The target is the beta subunit of an aromatic-ring-hydroxylating dioxygenase from Euzebya.

Target sequence: MAVHDFLNHEAELLDAHEYRSWLEMWEDDGIYWVPASDRSADDPDSAINIIYDNRRRIERRVAQLETGLRHAQIPASRLVRTIGTISATASDEGVDVRMAFVLVESRREQHVWSGRVEYALRARDEGFGIRQKKVLLVDPRKPLRTLAFLP

Starting nanobody, numbered sequentially along the chain: QVQLQESGGGLVQAGGSLRLSCAASGRISSTFSMGWFRQAPGKEREFVAAVSWSRGSTYNADSVKGRFTISRDNAKNTVSLQMNSLKPEDTAVYYCAAVDNPLVIDDEYEYWGQGTQVTVSS

This is the structural model for those sequences.
């Protein structure tokens, strides 16, 4: 299934810290959004966010993560996530996707992160590009820290 | 393109108050957010508070809720942090920061001030 393969590929890239390859999955007008609230957010200006990046800011974040020198990245996180509970609905541009994830991060200690992800995927000649990725964390209290990885 | 200058830091006794101010110069548009971060010796820089330039929406970190109030003055291009009921653990260098983005808590803000020292003695 093309959507599942796309989502599995993204998960593999992020768990491996392969951020340049992950960046290629994004559309030029892509928005990466991680709200810092346990409330559903429809307007990024009405709530605090961990991440709210247009394409330029996604590229900057990737460049900074690739240096490996940010304080929040030391030591590097070891990651594995599982994804599931996937639903996909056709849209004018491609496919809207909802899914759940559970991720184990090991960095000094082991932490569990989980949440739901909403995607707007644009159809390409082959596969998809991400027009919007919105990550709704189960426990957003952690958002008061800079993340050492990308959910 | 945007320059930020903090003022108002200093030495204060526990239980006291200080008001920090941050003057912004350069191009500030309605899509900006501005905020305060702090860094104590040997610790990671942490988010304190932020305000949206257009809507005036604010957010405070849990550690300072009820004690610190962020405010903005769009006409003067300033943001202020009123700090009440100060504790020794509030001792840190406080940085003003700005980003052309909705409110965010990570340290990926684009523009940063030089910092102002706040020291709370017991």
């Amino acid at each position: 299934m093309a959507v599942h393969d796309f989502l599995n590929h993204e998960a593999e890239l992020l768990d491996a810290h392969e951020y340049r390859s992950w960046l290629e999955m994004w559309e030029d007008d892509g928005i990466y959004w991680v709200p810092a609230s346990d409330r559903s957010a429809d307007d990024p200006d009405s709530a605090i966010n961990i991440i709210y990046d247009n394409r330029r800011r996604i590229e900057r974040r990737v460049a900074q993560l690739e240096t490996g020198l940010r304080h929040a990245q030391i030591p590097a996180s070891r990651l594995v996530r599982t994804i599931g509970t996937i639903s996909a609905t056709a849209s004018d541009e491609g496919v809207d996707v909802r899914m759940a994830f559970v991720l184990v991060e090991s960095r000094r200690e082991q932490h569990v992160w989980s949440g739901r992800v909403e995607y707007a995927l644009r159809a390409r000649d082959e596969g998809f590009g991400i027009r919007q990725k919105k990550v709704l964390l189960v426990d957003p209290r952690k958002p008061l820290r800079t993340l050492a990885f990308l959910p | 393109q945007v320059q930020l200058q903090e003022s108002g830091g200093g030495l204060v006794q526990a239980g006291g108050s200080l008001r920090l101010s941050c003057a912004a110069s350069g191009r500030i548009s309605s899509t900006f957010s501005m905020g305060w971060f702090r860094q104590a010796p040997g610790k990671e820089r942490e988010f304190v508070a932020a305000v949206s330039w257009s809507r005036g929406s604010t957010y405070n970190a849990d550690s300072v809720k009820g004690r610190f109030t962020i405010s903005r003055d769009n006409a003067k291009n300033t943001v202020s942090l009123q700090m009440n009921s100060l504790k020794p653990e509030d001792t840190a260098v406080y940085y003003c920061a700005a980003v052309d983005n909705p409110l965010v808590i990570d340290d990926e803000y684009e523009y940063w001030g030089q910092g102002t020292q706040v020291t709370v003695s017991s």

Every structure and outcome here comes from computation, and no affinity has been measured.

The first mutant, L103F in the binder's CDR3, is predicted to be harmful. Leu103 rests against target Ile48 while its backbone hydrogen-bonds with target Asn49. With phenylalanine, the complex cannot be modelled reliably, perhaps because the rigid ring disturbs that backbone pairing.

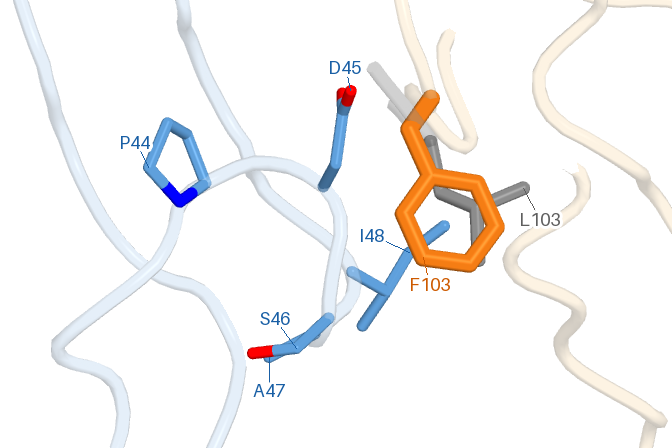
L103F beside target Ile48, with the old side chain gray, the new one orange and target residues blue. The close-ups each come from a single predicted structure, whose polar contacts are dashed; the text counts only contacts that most of the models share.

Combining S52N in CDR2 with E110Y in CDR3 is predicted to be harmful. Binder Ser52 only grazes target Asp45, but Glu110 forms a salt bridge with target Arg56. No dependable pose emerges, and the lost negative charge is a plausible, untested cause.

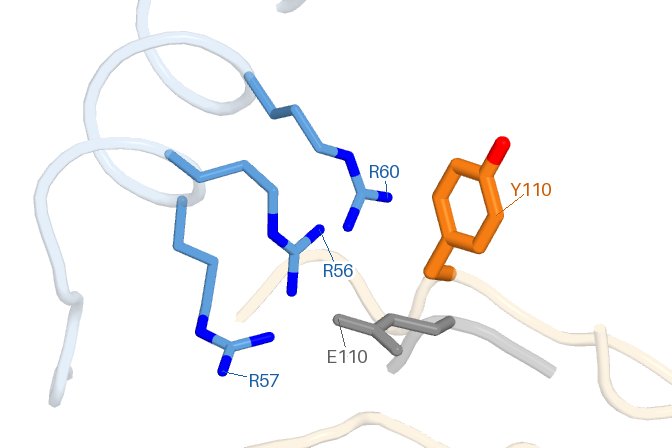
E110Y near target Arg56, Arg57 and Arg60.

For S52V with D106Q, the predicted effect is harmful. Binder Asp106 pairs with target Arg61, a salt bridge that neutral glutamine cannot make. The mutant's placement is uncertain, and the valine may share the blame.

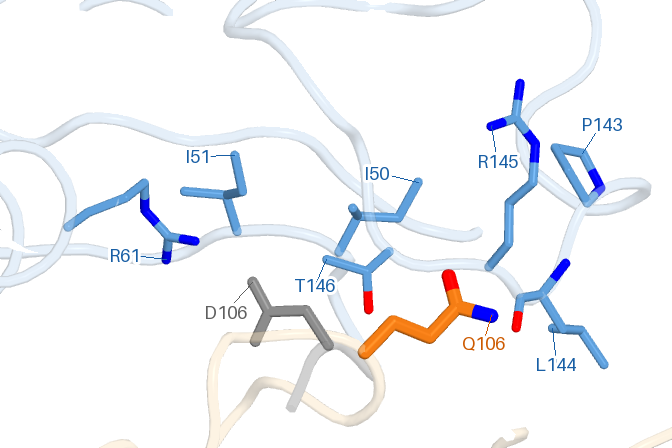
D106Q near target Ile50, Ile51 and Arg61.

Y59W with V104H is predicted to be harmful. Binder Tyr59, in CDR2, leans on target Ile48, and Val104, in CDR3, on target Asn49. Both replacements are bulkier and might crowd this loop, though no trustworthy pose is available to check.

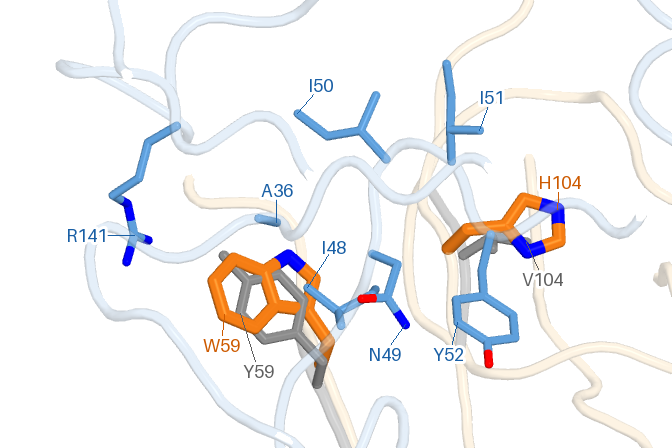
V104H and Y59W around target Ile48 to Tyr52.

The CDR3 substitutions I105E, D107G and E110R are together predicted to be harmful. Binder Ile105 touches target Ile48, Ile50 and Leu144, while Asp107 and Glu110 pair with target Arg70 and Arg56. The mutant puts charge on a hydrophobic contact, removes one acid and makes another basic. Any of these could explain why it finds no convincing placement.

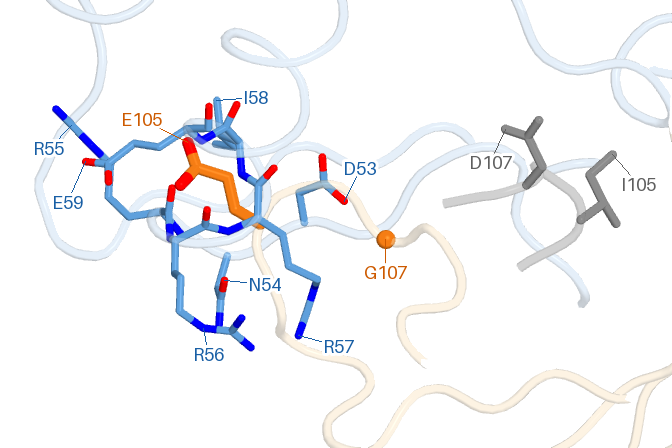
I105E and D107G laid onto the earlier design's pose, with target Asp53 to Glu59 drawn.

Y59R, D100E and V104L make a combination predicted to be harmful. Binder Asp100 hydrogen-bonds to target Arg57 through its backbone, which glutamate could also do. Suspicion therefore leans toward the changes beside target Ile48 and Asn49, but the pose is too uncertain to tell.

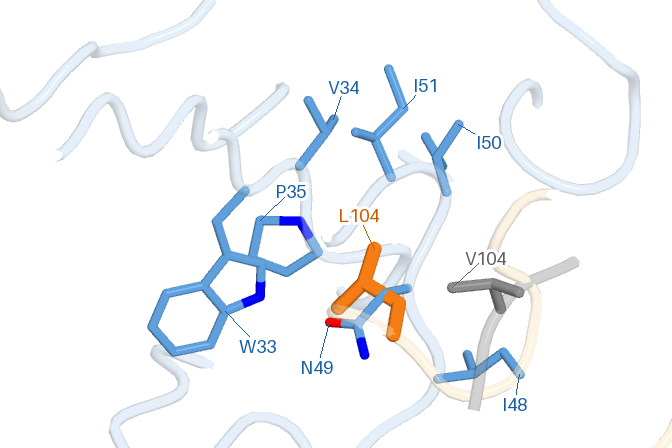
V104L laid onto the earlier design's pose, near target Ile48 to Ile51.

Pairing S52G with Y59T in CDR2 is predicted to be harmful. Threonine may be too short to reach target Ile48 as the tyrosine does, and glycine may loosen the binder's loop. The modelled complex is again unreliable.

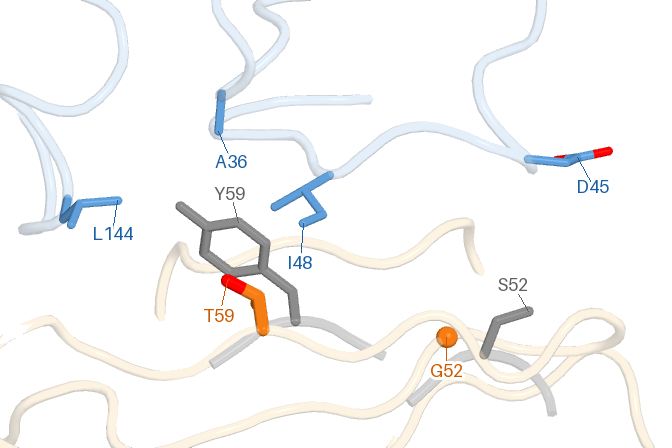
Y59T and S52G near target Asp45 and Ile48.

The prediction for D100I, I105F and D106F together is harmful. These hydrophobic substitutions remove acids near target Arg57 and Arg61, and put a ring where binder Ile105 fits against target Ile48 and Ile50. No credible pose results, so lost charge and added bulk cannot be told apart.

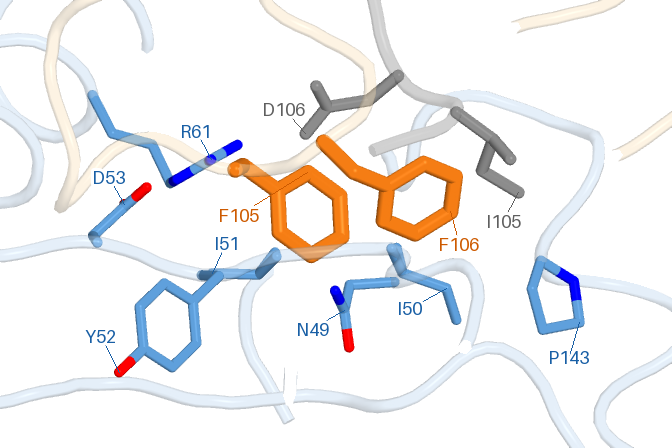
I105F and D106F laid onto the earlier design's pose, near target Asn49 to Asp53 and Arg61.

E108N, alone in CDR3, is predicted to be very helpful. Glu108 reaches target Gln64 and forms a salt bridge with Arg70. Asn108 instead hydrogen-bonds to target Asp53, Arg60 and the backbone of Arg57, and lies against Arg61. A short amide both donates and accepts hydrogen bonds, which probably suits this mix of acidic and basic neighbours. Binder framework residue Glu44 also gains contact with target Ala72. This mutant becomes the working design.

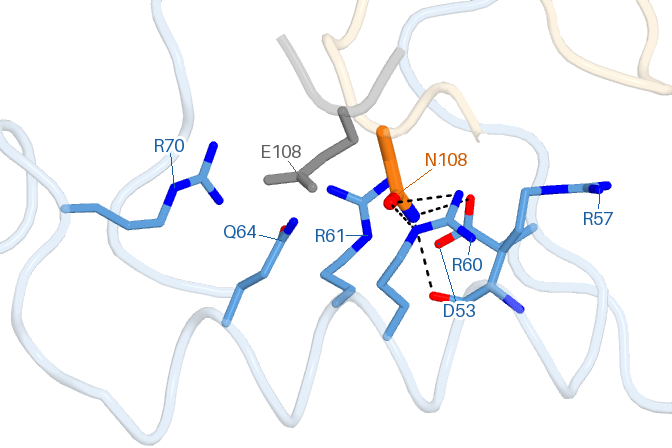
E108N among target Asp53, Arg57, Arg60, Arg61, Gln64 and Arg70.

Adding S57I and E110D is predicted to be helpful. In CDR2, binder Ser57 has no stable partner, whereas isoleucine meets target Ser46. Binder Glu110 by now pairs with target Arg56 and Arg57, and Asp110 adds Arg60, suggesting that the shorter acid sits better within this helical cluster. Either substitution could supply the gain, and both are carried forward.

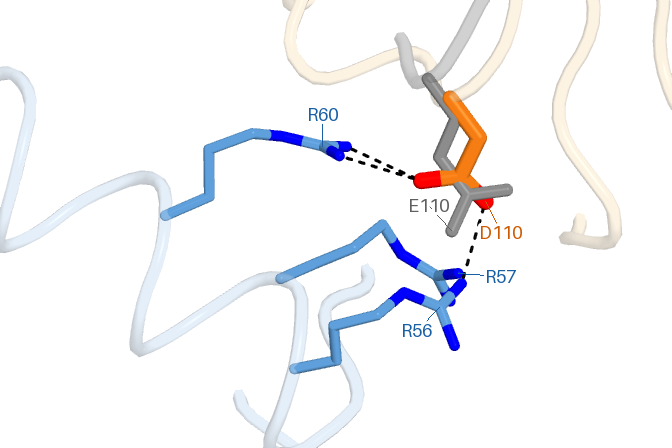
E110D beside target Arg56, Arg57 and Arg60.

The reversions I57S and N108E are predicted to be very harmful. Binder Ser57 gives up target Ser46 and only brushes Asp45. Glu108 gains a salt bridge with target Arg60 but lacks the hydrogen bond to Asp53, whose charge may repel it. Although two positions change, this agrees with the earlier preference for asparagine.

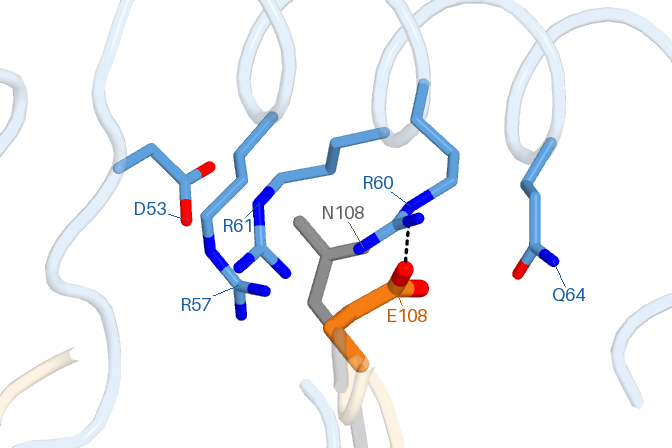
N108E near target Asp53, Arg57, Arg60 and Arg61.

D100Y is predicted to be harmless, leaving the design about level. At this stage binder residue 100 hardly meets target Arg57 as either aspartate or tyrosine, which probably explains the tolerance. The working design keeps Asp100.

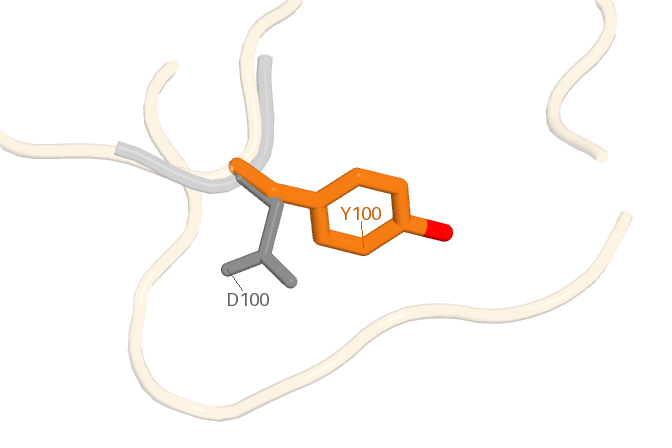
D100Y, with no target residue close enough to be drawn.

Together, V99I, N101G and V104T in CDR3 are predicted to be helpful. Binder Ile99 keeps valine's contact with target Arg57. Thr104, similar in shape to valine but polar, adds target Ile50 to contacts with Asn49, Ile51 and Tyr52. Gly101 surrenders hydrogen bonds to target Arg57 and the Tyr52 backbone, but its flexibility may let the loop settle, and binder Asp100 regains a backbone hydrogen bond to Arg57. All three join the working design, with their separate contributions unknown.

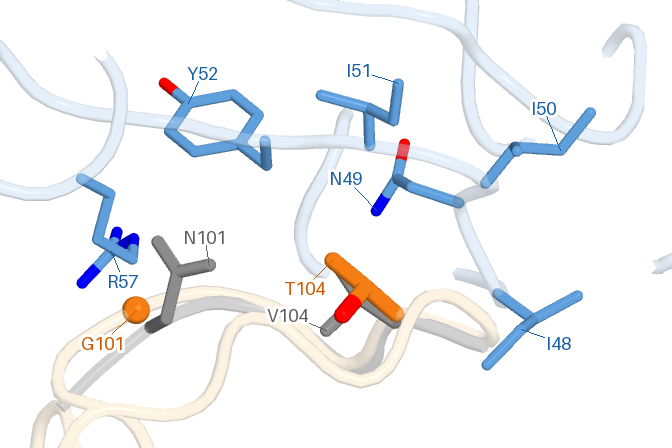
V104T and N101G near target Ile48 to Tyr52 and Arg57.

P102Y with D110E is predicted to be harmful. Binder Tyr102 keeps proline's contacts with target Pro44 and Tyr52 and adds Asp45, but Glu110 loses the salt bridge to target Arg60. That loss, or the removal of proline's rigidity, may outweigh the added contact.

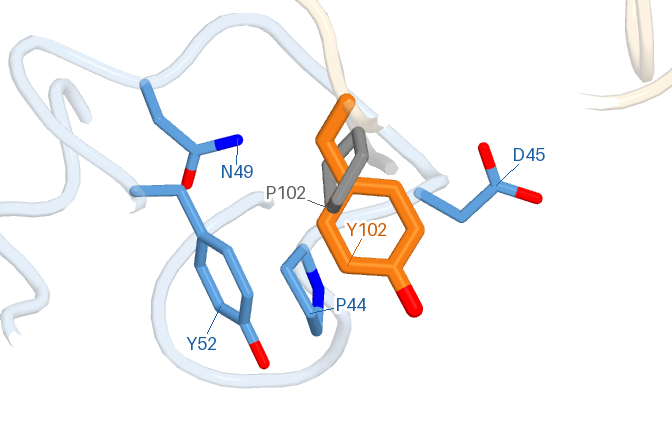
P102Y near target Pro44, Asp45 and Tyr52.

For I99D, T104V and N108E, the predicted effect is very harmful. Binder Asp99 and Glu108 form salt bridges with target Arg57 and Arg60, respectively. However, the asparagine's hydrogen-bond network disappears, and Val104 retains only target Tyr52 from threonine's contacts. Extra charge pairs apparently cannot replace a close fit.

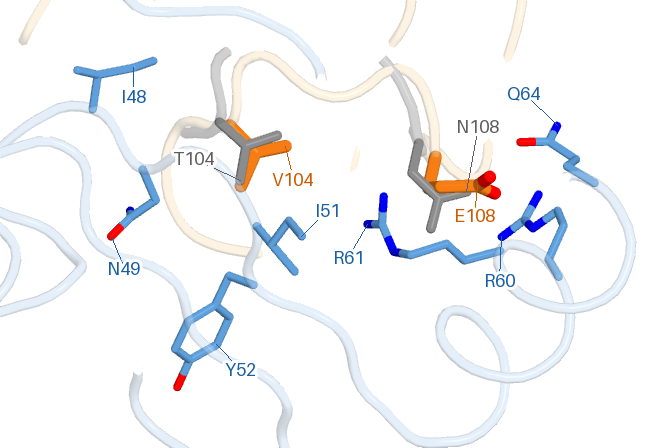
N108E and T104V with target Asn49, Ile51, Tyr52, Arg60, Arg61 and Gln64.

Y109F combined with D110S is predicted to be harmful. Binder residue 109 keeps its backbone hydrogen bond to target Arg60, but Ser110 merely skims target Arg56, Arg57 and Arg60, where aspartate forms salt bridges. The missing charge is a likely contributor.

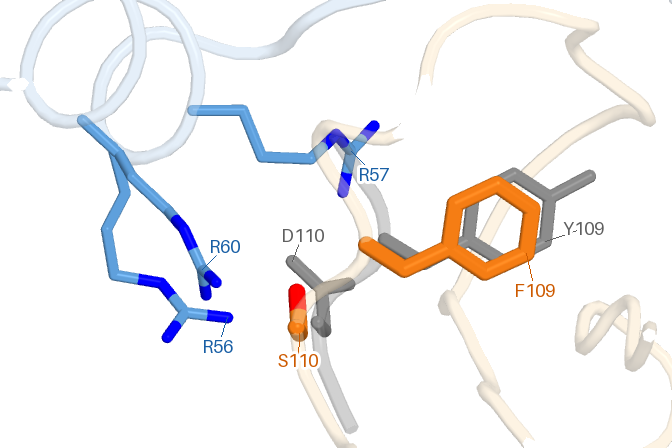
D110S and Y109F beside target Arg56, Arg57 and Arg60.

On its own, Y109F is predicted to be harmful, so the previous result cannot be assigned wholly to D110S. The backbone hydrogen bond to target Arg60 survives, and the contacts do not explain why losing tyrosine's hydroxyl matters.

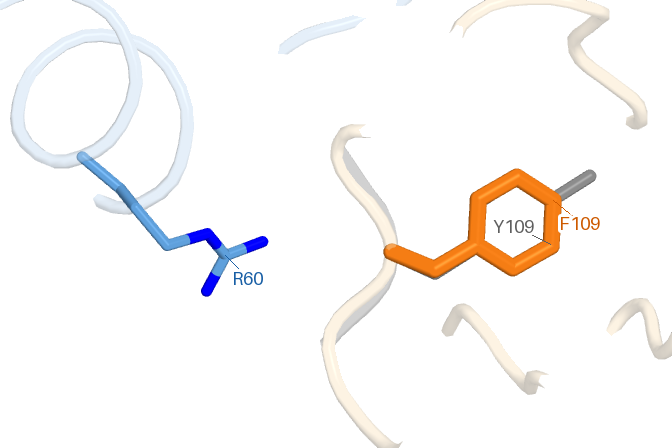
Y109F beside target Arg60.

L103P, D107N and Y109I are jointly predicted to be harmful. Binder Pro103 preserves the contacts with target Ile48 and Asn49, Asn107 loses only a marginal touch on target Arg70, and Ile109 keeps the backbone bond to target Arg60. Elsewhere, binder Thr104 loses target Ile50 and Asn108 loses its own backbone bond to Arg60, hinting that CDR3 shifts.

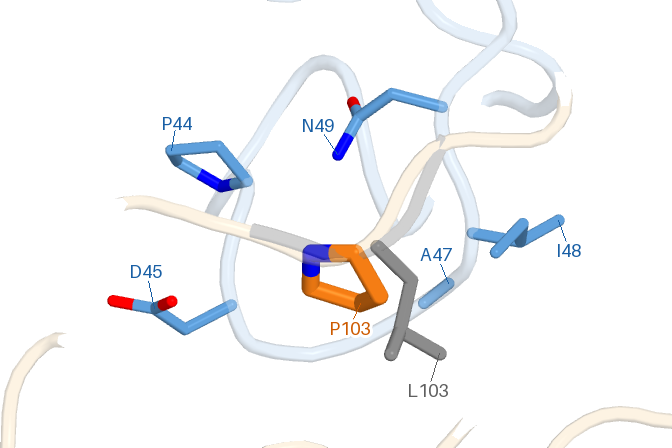
L103P near target Pro44, Asp45, Ile48 and Asn49.

The best design overall carries S57I, V99I, N101G, V104T, E108N and E110D. It has a confidently modelled interface and is predicted to be far better than the start.

Final sequence: QVQLQESGGGLVQAGGSLRLSCAASGRISSTFSMGWFRQAPGKEREFVAAVSWSRGITYNADSVKGRFTISRDNAKNTVSLQMNSLKPEDTAVYYCAAIDGPLTIDDNYDYWGQGTQVTVSS

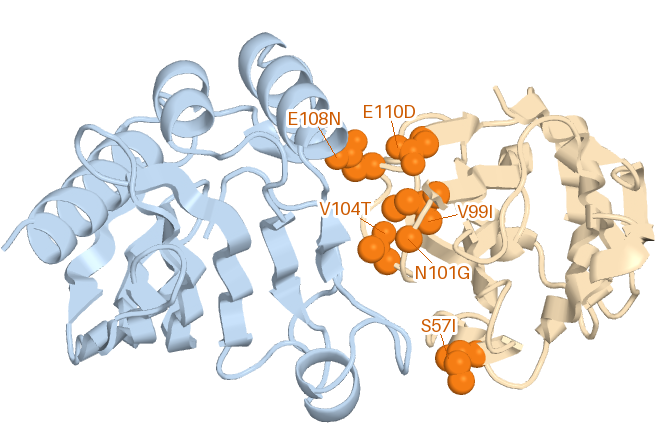
The whole final complex, with the target pale blue, the binder pale orange and side chains that differ from the start as orange spheres.

The predictions favor a CDR3 that spans two neighbouring surfaces. Along target Ile48 to Tyr52, binder residues 103 to 106 combine backbone hydrogen bonds with modestly sized side chains: leucine, threonine, isoleucine and an aspartate that reaches target Arg61. At the target's arginine-rich helix, the clearest preference is for a short neutral amide, binder Asn108, linking Asp53, Arg57 and Arg60. The favored design also has a short acid, Asp110, facing target Arg56, Arg57 and Arg60, keeps Tyr109, and sets hydrophobic Ile99 against Arg57.

Around this core, binder Pro102 meets target Pro44 and Tyr52, while binder Arg55, Ile57 and Tyr59 engage target Asp43, Ser46 and Ile48, respectively. Binder position 100 tolerates tyrosine where that is tested.

The predictions argue against glutamate at binder position 108 and phenylalanine at 103 or 109. Less certainly, because those substitutions come in groups, they discourage added bulk at 104 and 105, replacing Tyr59, and removing the acids at 106 and 110. Even on this positively charged surface, the models favor well-placed hydrogen bonds over simply adding negative charge.